Binder variants against an archaeal KaiC domain-containing protein

The surface covered by the binder is a largely helical patch on a KaiC domain-containing protein from Archaea. Nonpolar side chains from neighbouring helices and a strand form its centre, while charged residues, tyrosines and a connecting loop line the rim. The binder is a helical minibinder of 71 residues. All structures and binding effects described here are computed, and none is measured.

Target sequence: MAVERISTGVGGLDERMEGGIPEKWVTLICGRAGTMKSTLAYSVLFNAAKTTGRRGIYVTLEQNRQSLVDHMVKIGMDPRQIEGQGGIIIVDMGRLRKEMDKKEVEGDINWPQSILTTVSNYKMKYGCDIFVLDSLAALYSITEIKNPRSEIFMFFDKLRDLDITTFLVSEMLEPDKLYFGMYGVEDFLADGIIHLEIERDARNVNLYLSVVKMRQTNHDRSYFPLIVEHGGLEIVTD

Starting binder sequence: DEEIVERILELIEEGNLSEVISYAKENAERMSQDIFRRVMARADPDKADDHIFFLFTFFASMERRRARRRQ

Predicted complex (target, then binder):
């Protein structure tokens, strides 16, 4: 049976992984700060909305809505171009948490479960079929995690139960690529891992992309230079 | 209650997350899954993003508090 796939939205990449990422996969987008993880995650949603009319939900804890939109507009991915049937619903969790704190409401809240419930309802009510969480590290920082391996396992299990194509932005704790998720267990649980890496040379800061893991996919394991072109991201191939 | 649903919908249309939070807190004892369902069914999805997320979160928090009190 052929696996249905979503385009990565990265020029040149889909051809090197059998046409894209399998639908309903939980994929980590990993890298250190400044590696354009959010841009890649957003580009998947933007491309799907623009080319196939799909609707995605982007939950952000890292950037406020305006900062995210302003950045994406400068790159050529203006969410106003895709409003309506297709589009990106951006949930500004930072603003929400700040407003709830002002009103003394933020307490004893199970944020992972609240996110899962919200995504489930947006899928069912509004037809959202792609989910981005930005980021796992930020979610962990506001969650009282006592048993990380067990709790993260259960979170991923519940993510799979949503039956939605999912991208998790993941801050890498270690610079040596030992673990792509903060706790390591994420690496085992995820269906796919896309790694973004910065390399500095004498005069340049170069960004690279690699598909580290993708279940049911024969993919190129090379690191490719990643560049910003008009309208999005592209890998450089020879 | 329809009155609560109508007020929340008005506040969502205004884009006033702060007031939705205040109103829900002031009416916490009356907030129910039925009120949430009715808001969700009638809200403009393009304007309801953070507001709907708040309402899910708030309702879940209130149900956990009620459950603890019954024990």
């Amino acid at each position: 049976m052929a696996v249905e796939r979503i385009s990565t939205g990265v020029g040149g990449l889909d051809e090197r992984m059998e046409g894209g990422i399998p639908e309903k996969w939980v994929t980590l987008i990993c890298g250190r700060a400044g590696t354009m993880k959010s841009t890649l995650a957003y580009s998947v949603l933007f491309n799907a909305a623009k080319t196939t009319g799909r609707r995605g939900i982007y939950v952000t804890l890292e950037q406020n809505r305006q900062s995210l939109v302003d950045h994406m507009v400068k790159i050529g991915m203006d969410p106003r171009q895709i409003e309506g049937q297709g589009g990106i619903i951006i949930v500004d969790m930072g603003r929400l948490r700040k407003e709830m704190d002002k009103k003394e409401v933020e307490g004893d809240i199970n944020w992972p479960q609240s996110i899962l419930t919200t995504v489930s309802n947006y899928k069912m009510k509004y037809g959202c079929d792609i989910f981005v969480l930005d980021s796992l590290a930020a979610l962990y920082s506001i969650t009282e995690i006592k048993n990380p391996r067990s709790e993260i396992f259960m979170f991923f299990d519940k993510l799979r139960d949503l039956d939605i194509t999912t991208f998790l932005v993941s801050e890498m704790l270690e610079p040596d690529k030992l673990y792509f998720g903060m706790y390591g267990v994420e690496d085992f649980l995820a269906d796919g891992i896309i790694h973004l890496e910065i390399e500095r040379d004498a005069r340049n800061v170069n960004l690279y992309l690699s598909v580290v893991k993708m279940r049911q996919t024969n993919h190129d394991r090379s690191y490719f230079p990643l560049i910003v072109e008009h309208g999005g991201l592209e890998i450089v191939t020879d | 209650d329809e009155e609560i649903v109508e007020r929340i919908l008005e506040l969502i249309e205004e884009g006033n997350l702060s007031e939705v939070i205040s109103y829900a807190k002031e009416n916490a004892e009356r907030m129910s899954q039925d009120i949430f369902r009715r808001v969700m069914a009638r809200a403009d999805p393009d304007k309801a993003d953070d507001h709907i997320f708040f309402l899910f979160t708030f309702f879940a928090s209130m149900e956990r508090r009620r459950a603890r009190r019954r024990q």

In the starting model, binder helix 4 lies across target M93, L96, W111 and T118. Helix 2 meets the target between R95 and K103, and helix 3 reaches target N121, K125 and Y126. Each round edits the reference, meaning the best design so far, and is compared with it. Edits carry forward only when predicted binding improves. Edited positions always belong to the binder, and the residues they contact belong to the target.

Round 1 combines A to L at position 41 with F to L at position 53. A41, in helix 3, has no steady target contact, while F53, in helix 4, sits among V91, M93, L96, W111, S114, I115 and T118. The pair is predicted to impair binding. The variant cannot be placed reliably on the target, so contacts offer no explanation, and this round alone cannot separate the edits.

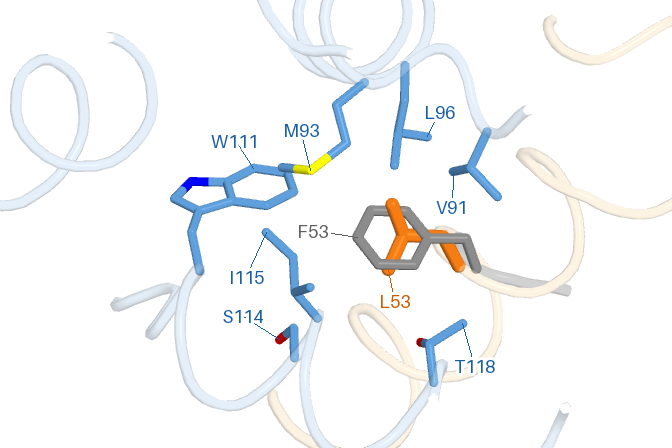
F to L at position 53 near target V91, M93, L96 and W111, with the old side chain gray, the new one orange and target residues blue. Throughout, dashed lines are the polar contacts of just the one model drawn; some don't hold up in repeat predictions, and the text doesn't count them.

Round 2 makes F to L at position 53 alone, in the same nonpolar cluster. Predicted binding is improved, and this becomes the reference. Leucine keeps the ring's partners except I115, and the backbone of binder G15 gains a hydrogen bond to target R95. A somewhat smaller, more flexible side chain may settle better here. The comparison also implicates L41 in the previous result.

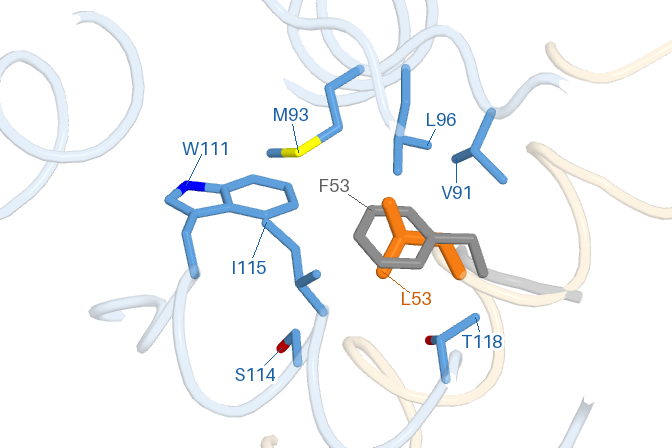
F to L at position 53 among target V91, M93, L96, W111, S114, I115 and T118.

Round 3 changes S to D at position 18, where the helix 2 serine hydrogen bonds to E99 and K103. Predicted binding is sharply reduced. No dependable bound arrangement emerges, though repulsion between aspartate and target E99 is one possible cause.

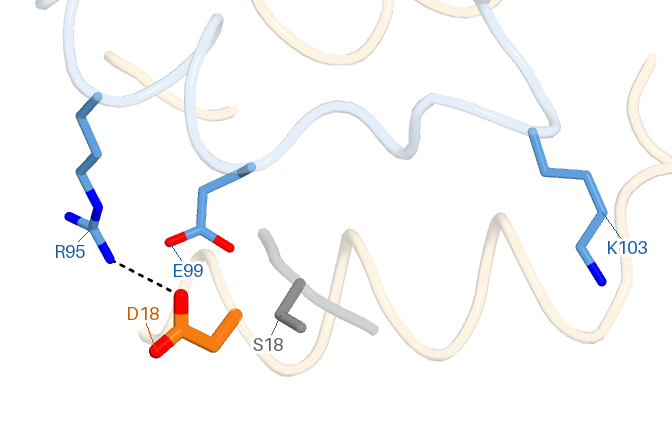
S to D at position 18 beside target R95, E99 and K103.

Round 4 tries K to L at position 47, a helix 4 site without a lasting target contact. The edit is predicted to impair binding severely. The binder's placement becomes uncertain, and interface contacts do not explain the loss.

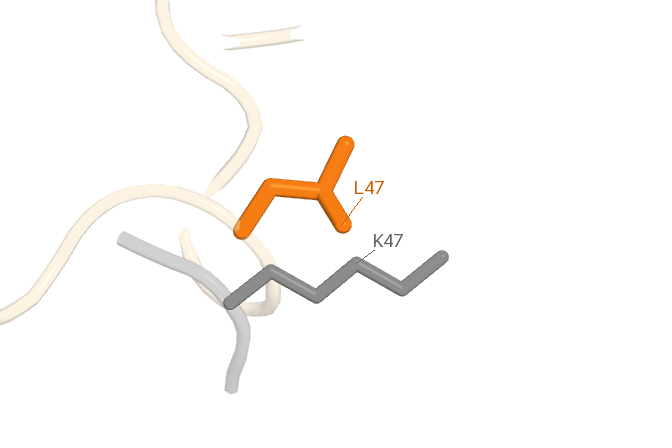
K to L at position 47, with no target residue near enough to draw.

Round 5 makes S to K at position 18, again replacing the hydroxyl that bonds to E99 and K103. Predicted binding is greatly reduced, and the model gives no trustworthy complex. Since both charges fare badly, the site probably suits a small, neutral group that fits between an acid and a base.

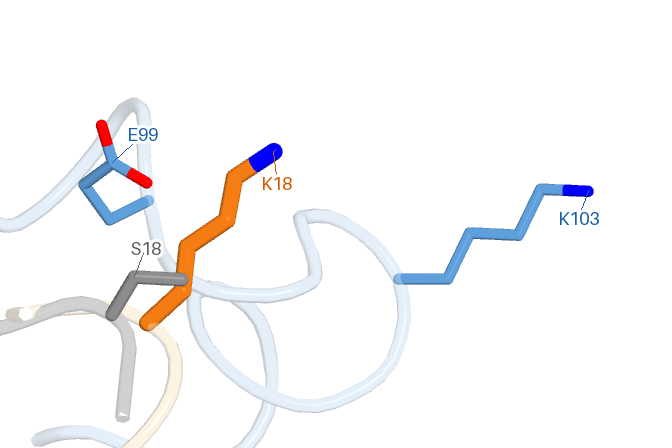
S to K at position 18 beside target E99 and K103.

Round 6 changes D to I at position 50 in helix 4. The aspartate forms salt bridges with target R65 and R95, rests against D92 and hydrogen bonds to its backbone. Predicted binding is reduced. The binder shifts, bringing isoleucine against target I57, I89, V91 and Y122, while binder H51 takes over the bond to D92. The new nonpolar contacts apparently do not repay the lost charge pairing.

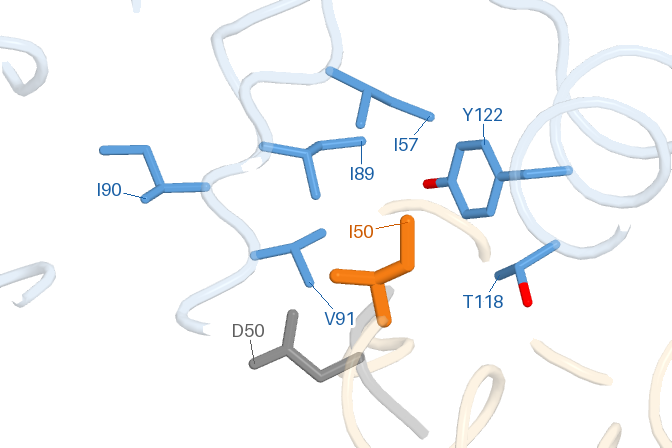
D to I at position 50 near target I57, I89, V91 and Y122, with the old binder overlaid on the new pose.

Round 7 pairs A to G at position 48 with I to F at position 52, both in helix 4. A48 only grazes Y122, while I52 lies against it. Together the edits are predicted to impair binding. The binder moves, F52 meets target I57, V91, M93, T118, V119 and Y122, and binder D50 loses its salt bridge to target R65. The ring may displace the helix, or glycine may loosen it, but neither edit is isolated.

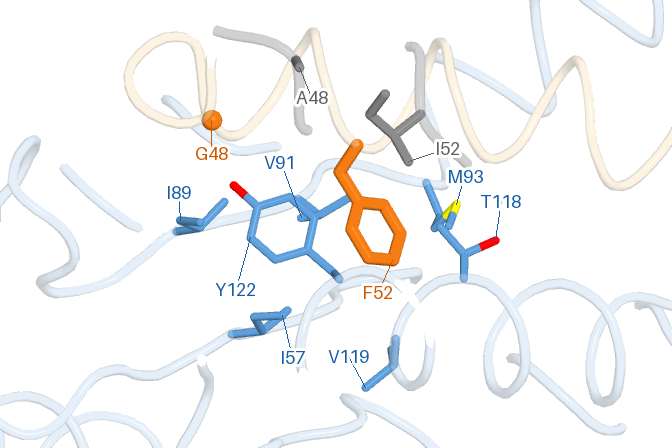
I to F at position 52 and A to G at position 48, with target I89, V91, M93, T118 and Y122.

Round 8 combines M to L at position 40 with L to V at position 53. M40, in helix 3, touches N121, K125 and Y126, and its backbone bonds to Y126. L53 occupies the central cluster. Predicted binding is reduced. L40 retains only K125, and V53 no longer reaches W111 or S114. Both replacements may be too short, though their shares of the loss are unknown.

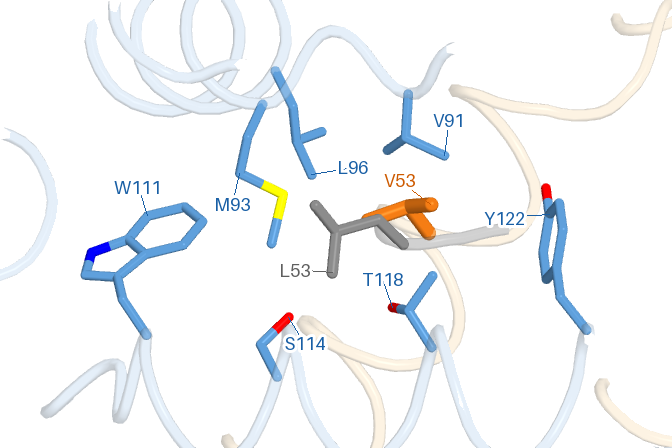
L to V at position 53 among target V91, M93, L96, W111, S114 and T118.

Round 9 makes D to A at position 49 in helix 4. The aspartate has a salt bridge to target R65, and its backbone hydrogen bonds to Y122. Predicted binding is greatly improved, and A49 enters the reference. Alanine keeps the backbone bond and gives up the salt bridge. Binder D50 already pairs with that arginine, so an adjacent acid may cost more in repulsion and lost hydration than it returns. Alanine also favors a helix.

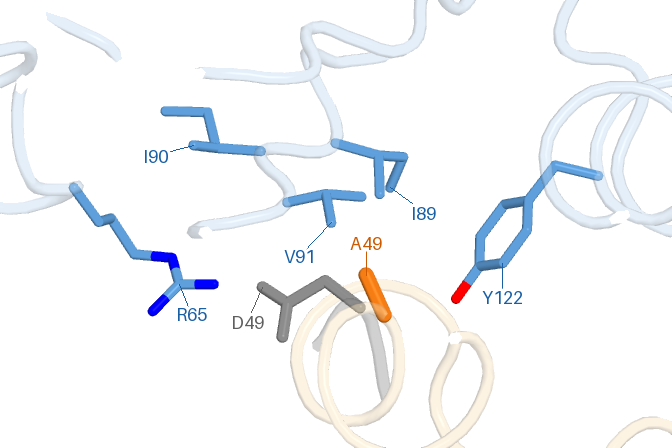
D to A at position 49 near target R65, I89, I90, V91 and Y122.

Round 10 changes S to L at position 61, where helix 4 lightly brushes the target loop at E106, G107 and D108. The edit is predicted to impair binding strongly. Leucine meets V105 and the binder shifts, with binder K25 losing its bond to the target K103 backbone and binder M40 leaving N121. In this reference, the added bulk seems to fit only by disturbing contacts elsewhere.

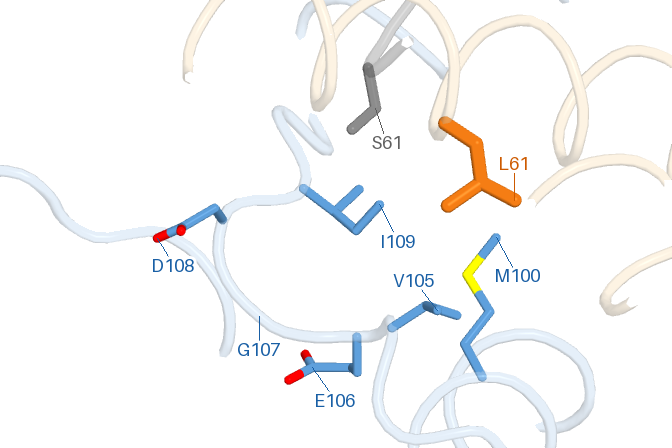
S to L at position 61 beside target M100 and the loop from V105 to I109.

Round 11 tries I to W at position 52, whose isoleucine leans on Y122. Predicted binding is much reduced. Tryptophan reaches both Y122 and Y126, but binder M40 loses its side-chain contact with Y126 and binder A49 its backbone bond to Y122. Hydrogen bonds gained elsewhere do not appear to compensate. Together with round 7, this suggests that an aromatic ring crowds the site.

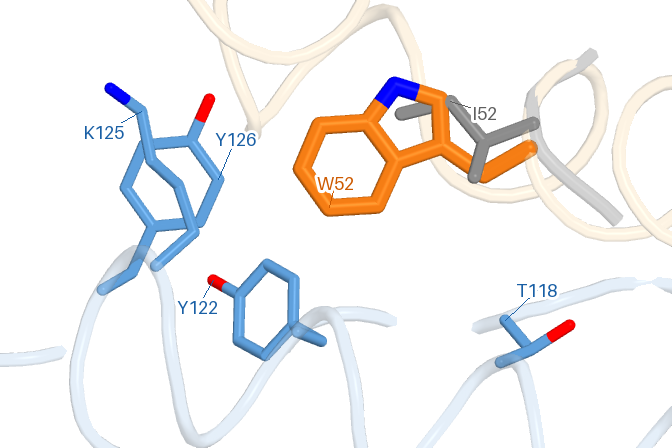
I to W at position 52 near target T118, Y122, K125 and Y126.

Round 12 makes D to E at position 46, at the start of helix 4, where aspartate scarcely reaches I89. The edit is predicted to improve binding and is carried forward. Glutamate rests against I89 on the target strand, probably because its extra methylene closes the gap.

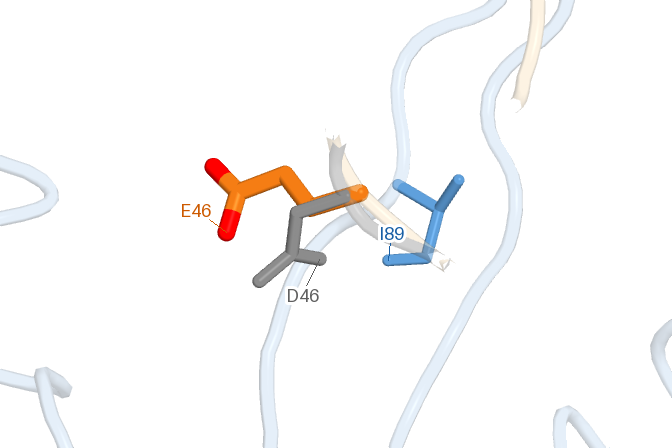
D to E at position 46 beside target I89.

Round 13 tests M to L at position 40 alone. Here methionine spans N121, Y122, K125 and Y126, with a backbone bond to Y126. Predicted binding is reduced. Leucine keeps N121 and Y126 but loses Y122 and K125, and binder E46, L53 and F56 also give up contacts. The long, unbranched methionine likely follows this target helix better than branched leucine can.

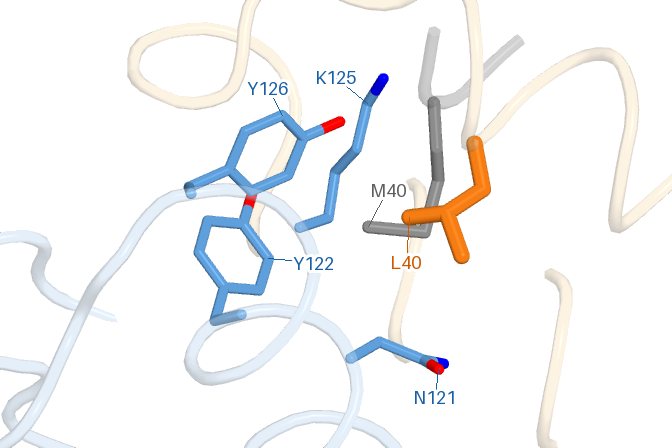
M to L at position 40 with target N121, Y122, K125 and Y126.

Round 14 changes D to W at position 50, replacing the acid that links target R65, R95 and the D92 backbone. This is predicted to impair binding substantially. Tryptophan lies against D92 and R95 without the salt bridges or the hydrogen bond, and binder L17 and I21 lose touch with target R95 and M100, respectively. As with isoleucine, nonpolar surface seems a poor substitute for a carboxylate between arginines.

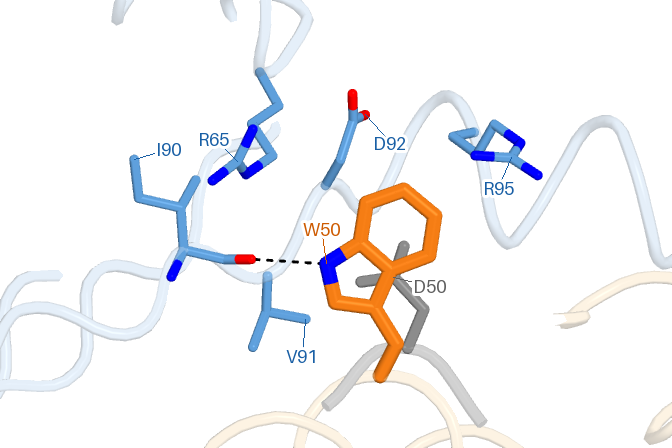
D to W at position 50 near target R65, I90, V91, D92 and R95.

Round 15 combines F to A at position 36 with S to L at position 61. F36, in helix 3, has no consistent target partner, and S61 just skims E106. Predicted binding is improved, and both edits join the reference. A36 also makes no steady contact, while L61 now lies against G107 and I109. Removing the ring might let the binder's helices adjust to a leucine that fared badly in round 10. However, position 46 has also changed since then and A36 is not tested alone, so neither edit can take the credit.

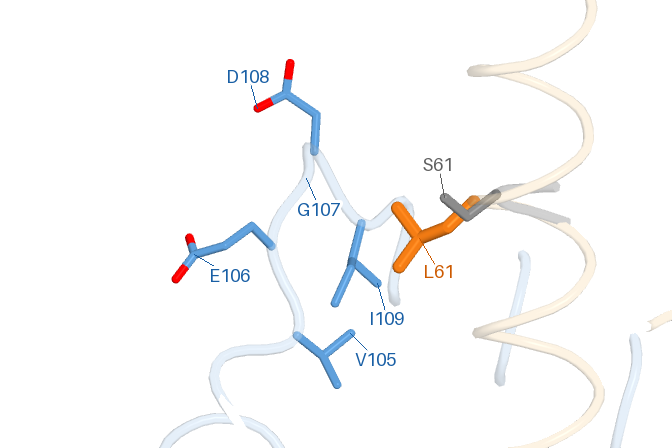
S to L at position 61 beside target V105, E106, G107, D108 and I109.

Round 16 makes I to N at position 21, where helix 2 presses against E99, M100 and K103. Predicted binding is steeply reduced. Asparagine hydrogen bonds to E99 but loses M100, and binder S18 and S22 both lose their bonds to target K103. Isoleucine probably provides a nonpolar support that also keeps those serines aligned.

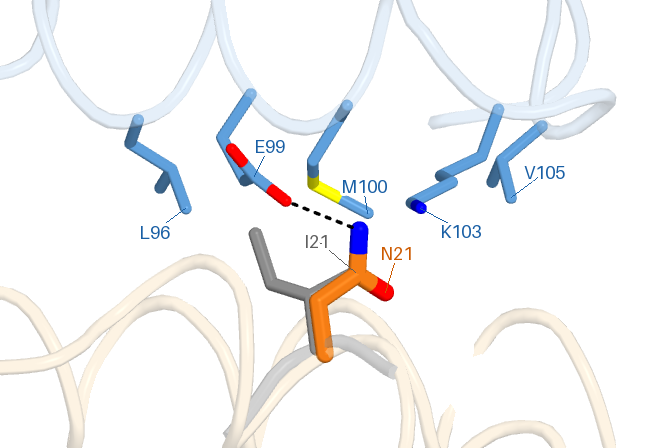
I to N at position 21 near target L96, E99, M100, K103 and V105.

Round 17 changes E to R at position 46, where glutamate contacts I89. Predicted binding is essentially unchanged, so the reference keeps glutamate. Arginine rests on I89 too, suggesting that reach matters more than charge here.

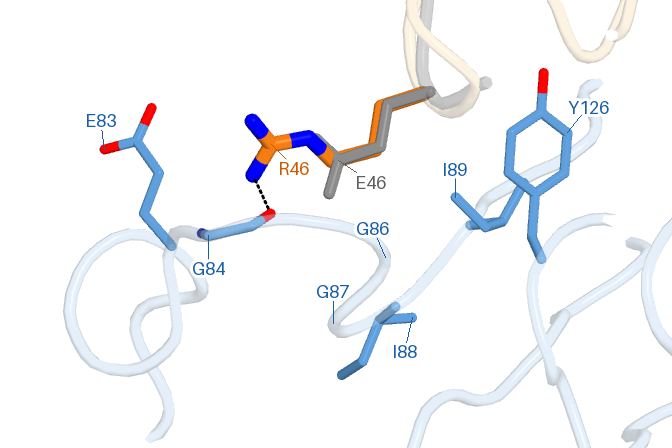
E to R at position 46 with target E83, I88, I89 and Y126.

The best design overall is the one from round 15: DEEIVERILELIEEGNLSEVISYAKENAERMSQDIARRVMARADPEKAADHILFLFTFFALMERRRARRRQ

It carries F to A at position 36, D to E at 46, D to A at 49, F to L at 53 and S to L at 61. Its predicted binding is greatly improved over the start, and its interface is modelled with confidence.

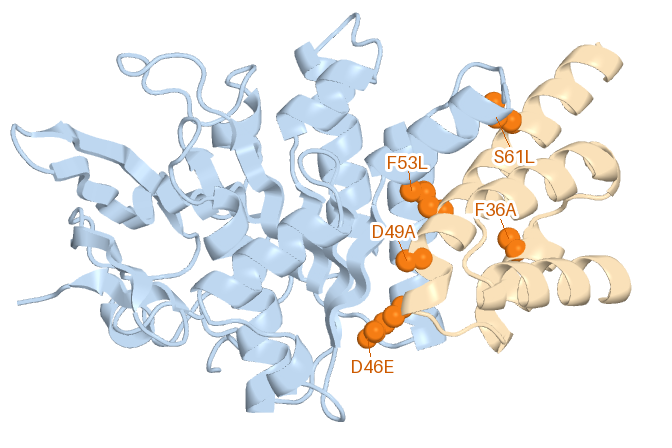
The whole final complex, with the target pale blue, the binder pale orange and side chains that differ from the start as orange spheres.

For this target, the predictions favor a binder whose helix 4 covers the nonpolar centre with moderately sized side chains. Leucine at 53 is preferred to phenylalanine, and isoleucine at 52 to tryptophan. Valine at 53 and phenylalanine at 52 also look unfavorable, though each appears only in a paired edit. Binder F54, F56, T57 and F58 extend this face but are untested. Toward the target strand, the favored pattern is aspartate at 50 for target R65 and R95, a small neutral residue at 49, and a side chain at 46 long enough to reach target I89.

At the edges, the predictions favor serine at 18 and isoleucine at 21 against target E99 to K103, and methionine at 40 against target N121 to Y126. Leucine at 61 is favored only in the design that also has A36 and E46. They argue against a charge at 18, asparagine at 21, a nonpolar residue at 50, and leucine at 40, 41 or 47, even though positions 41 and 47 start without steady target contacts.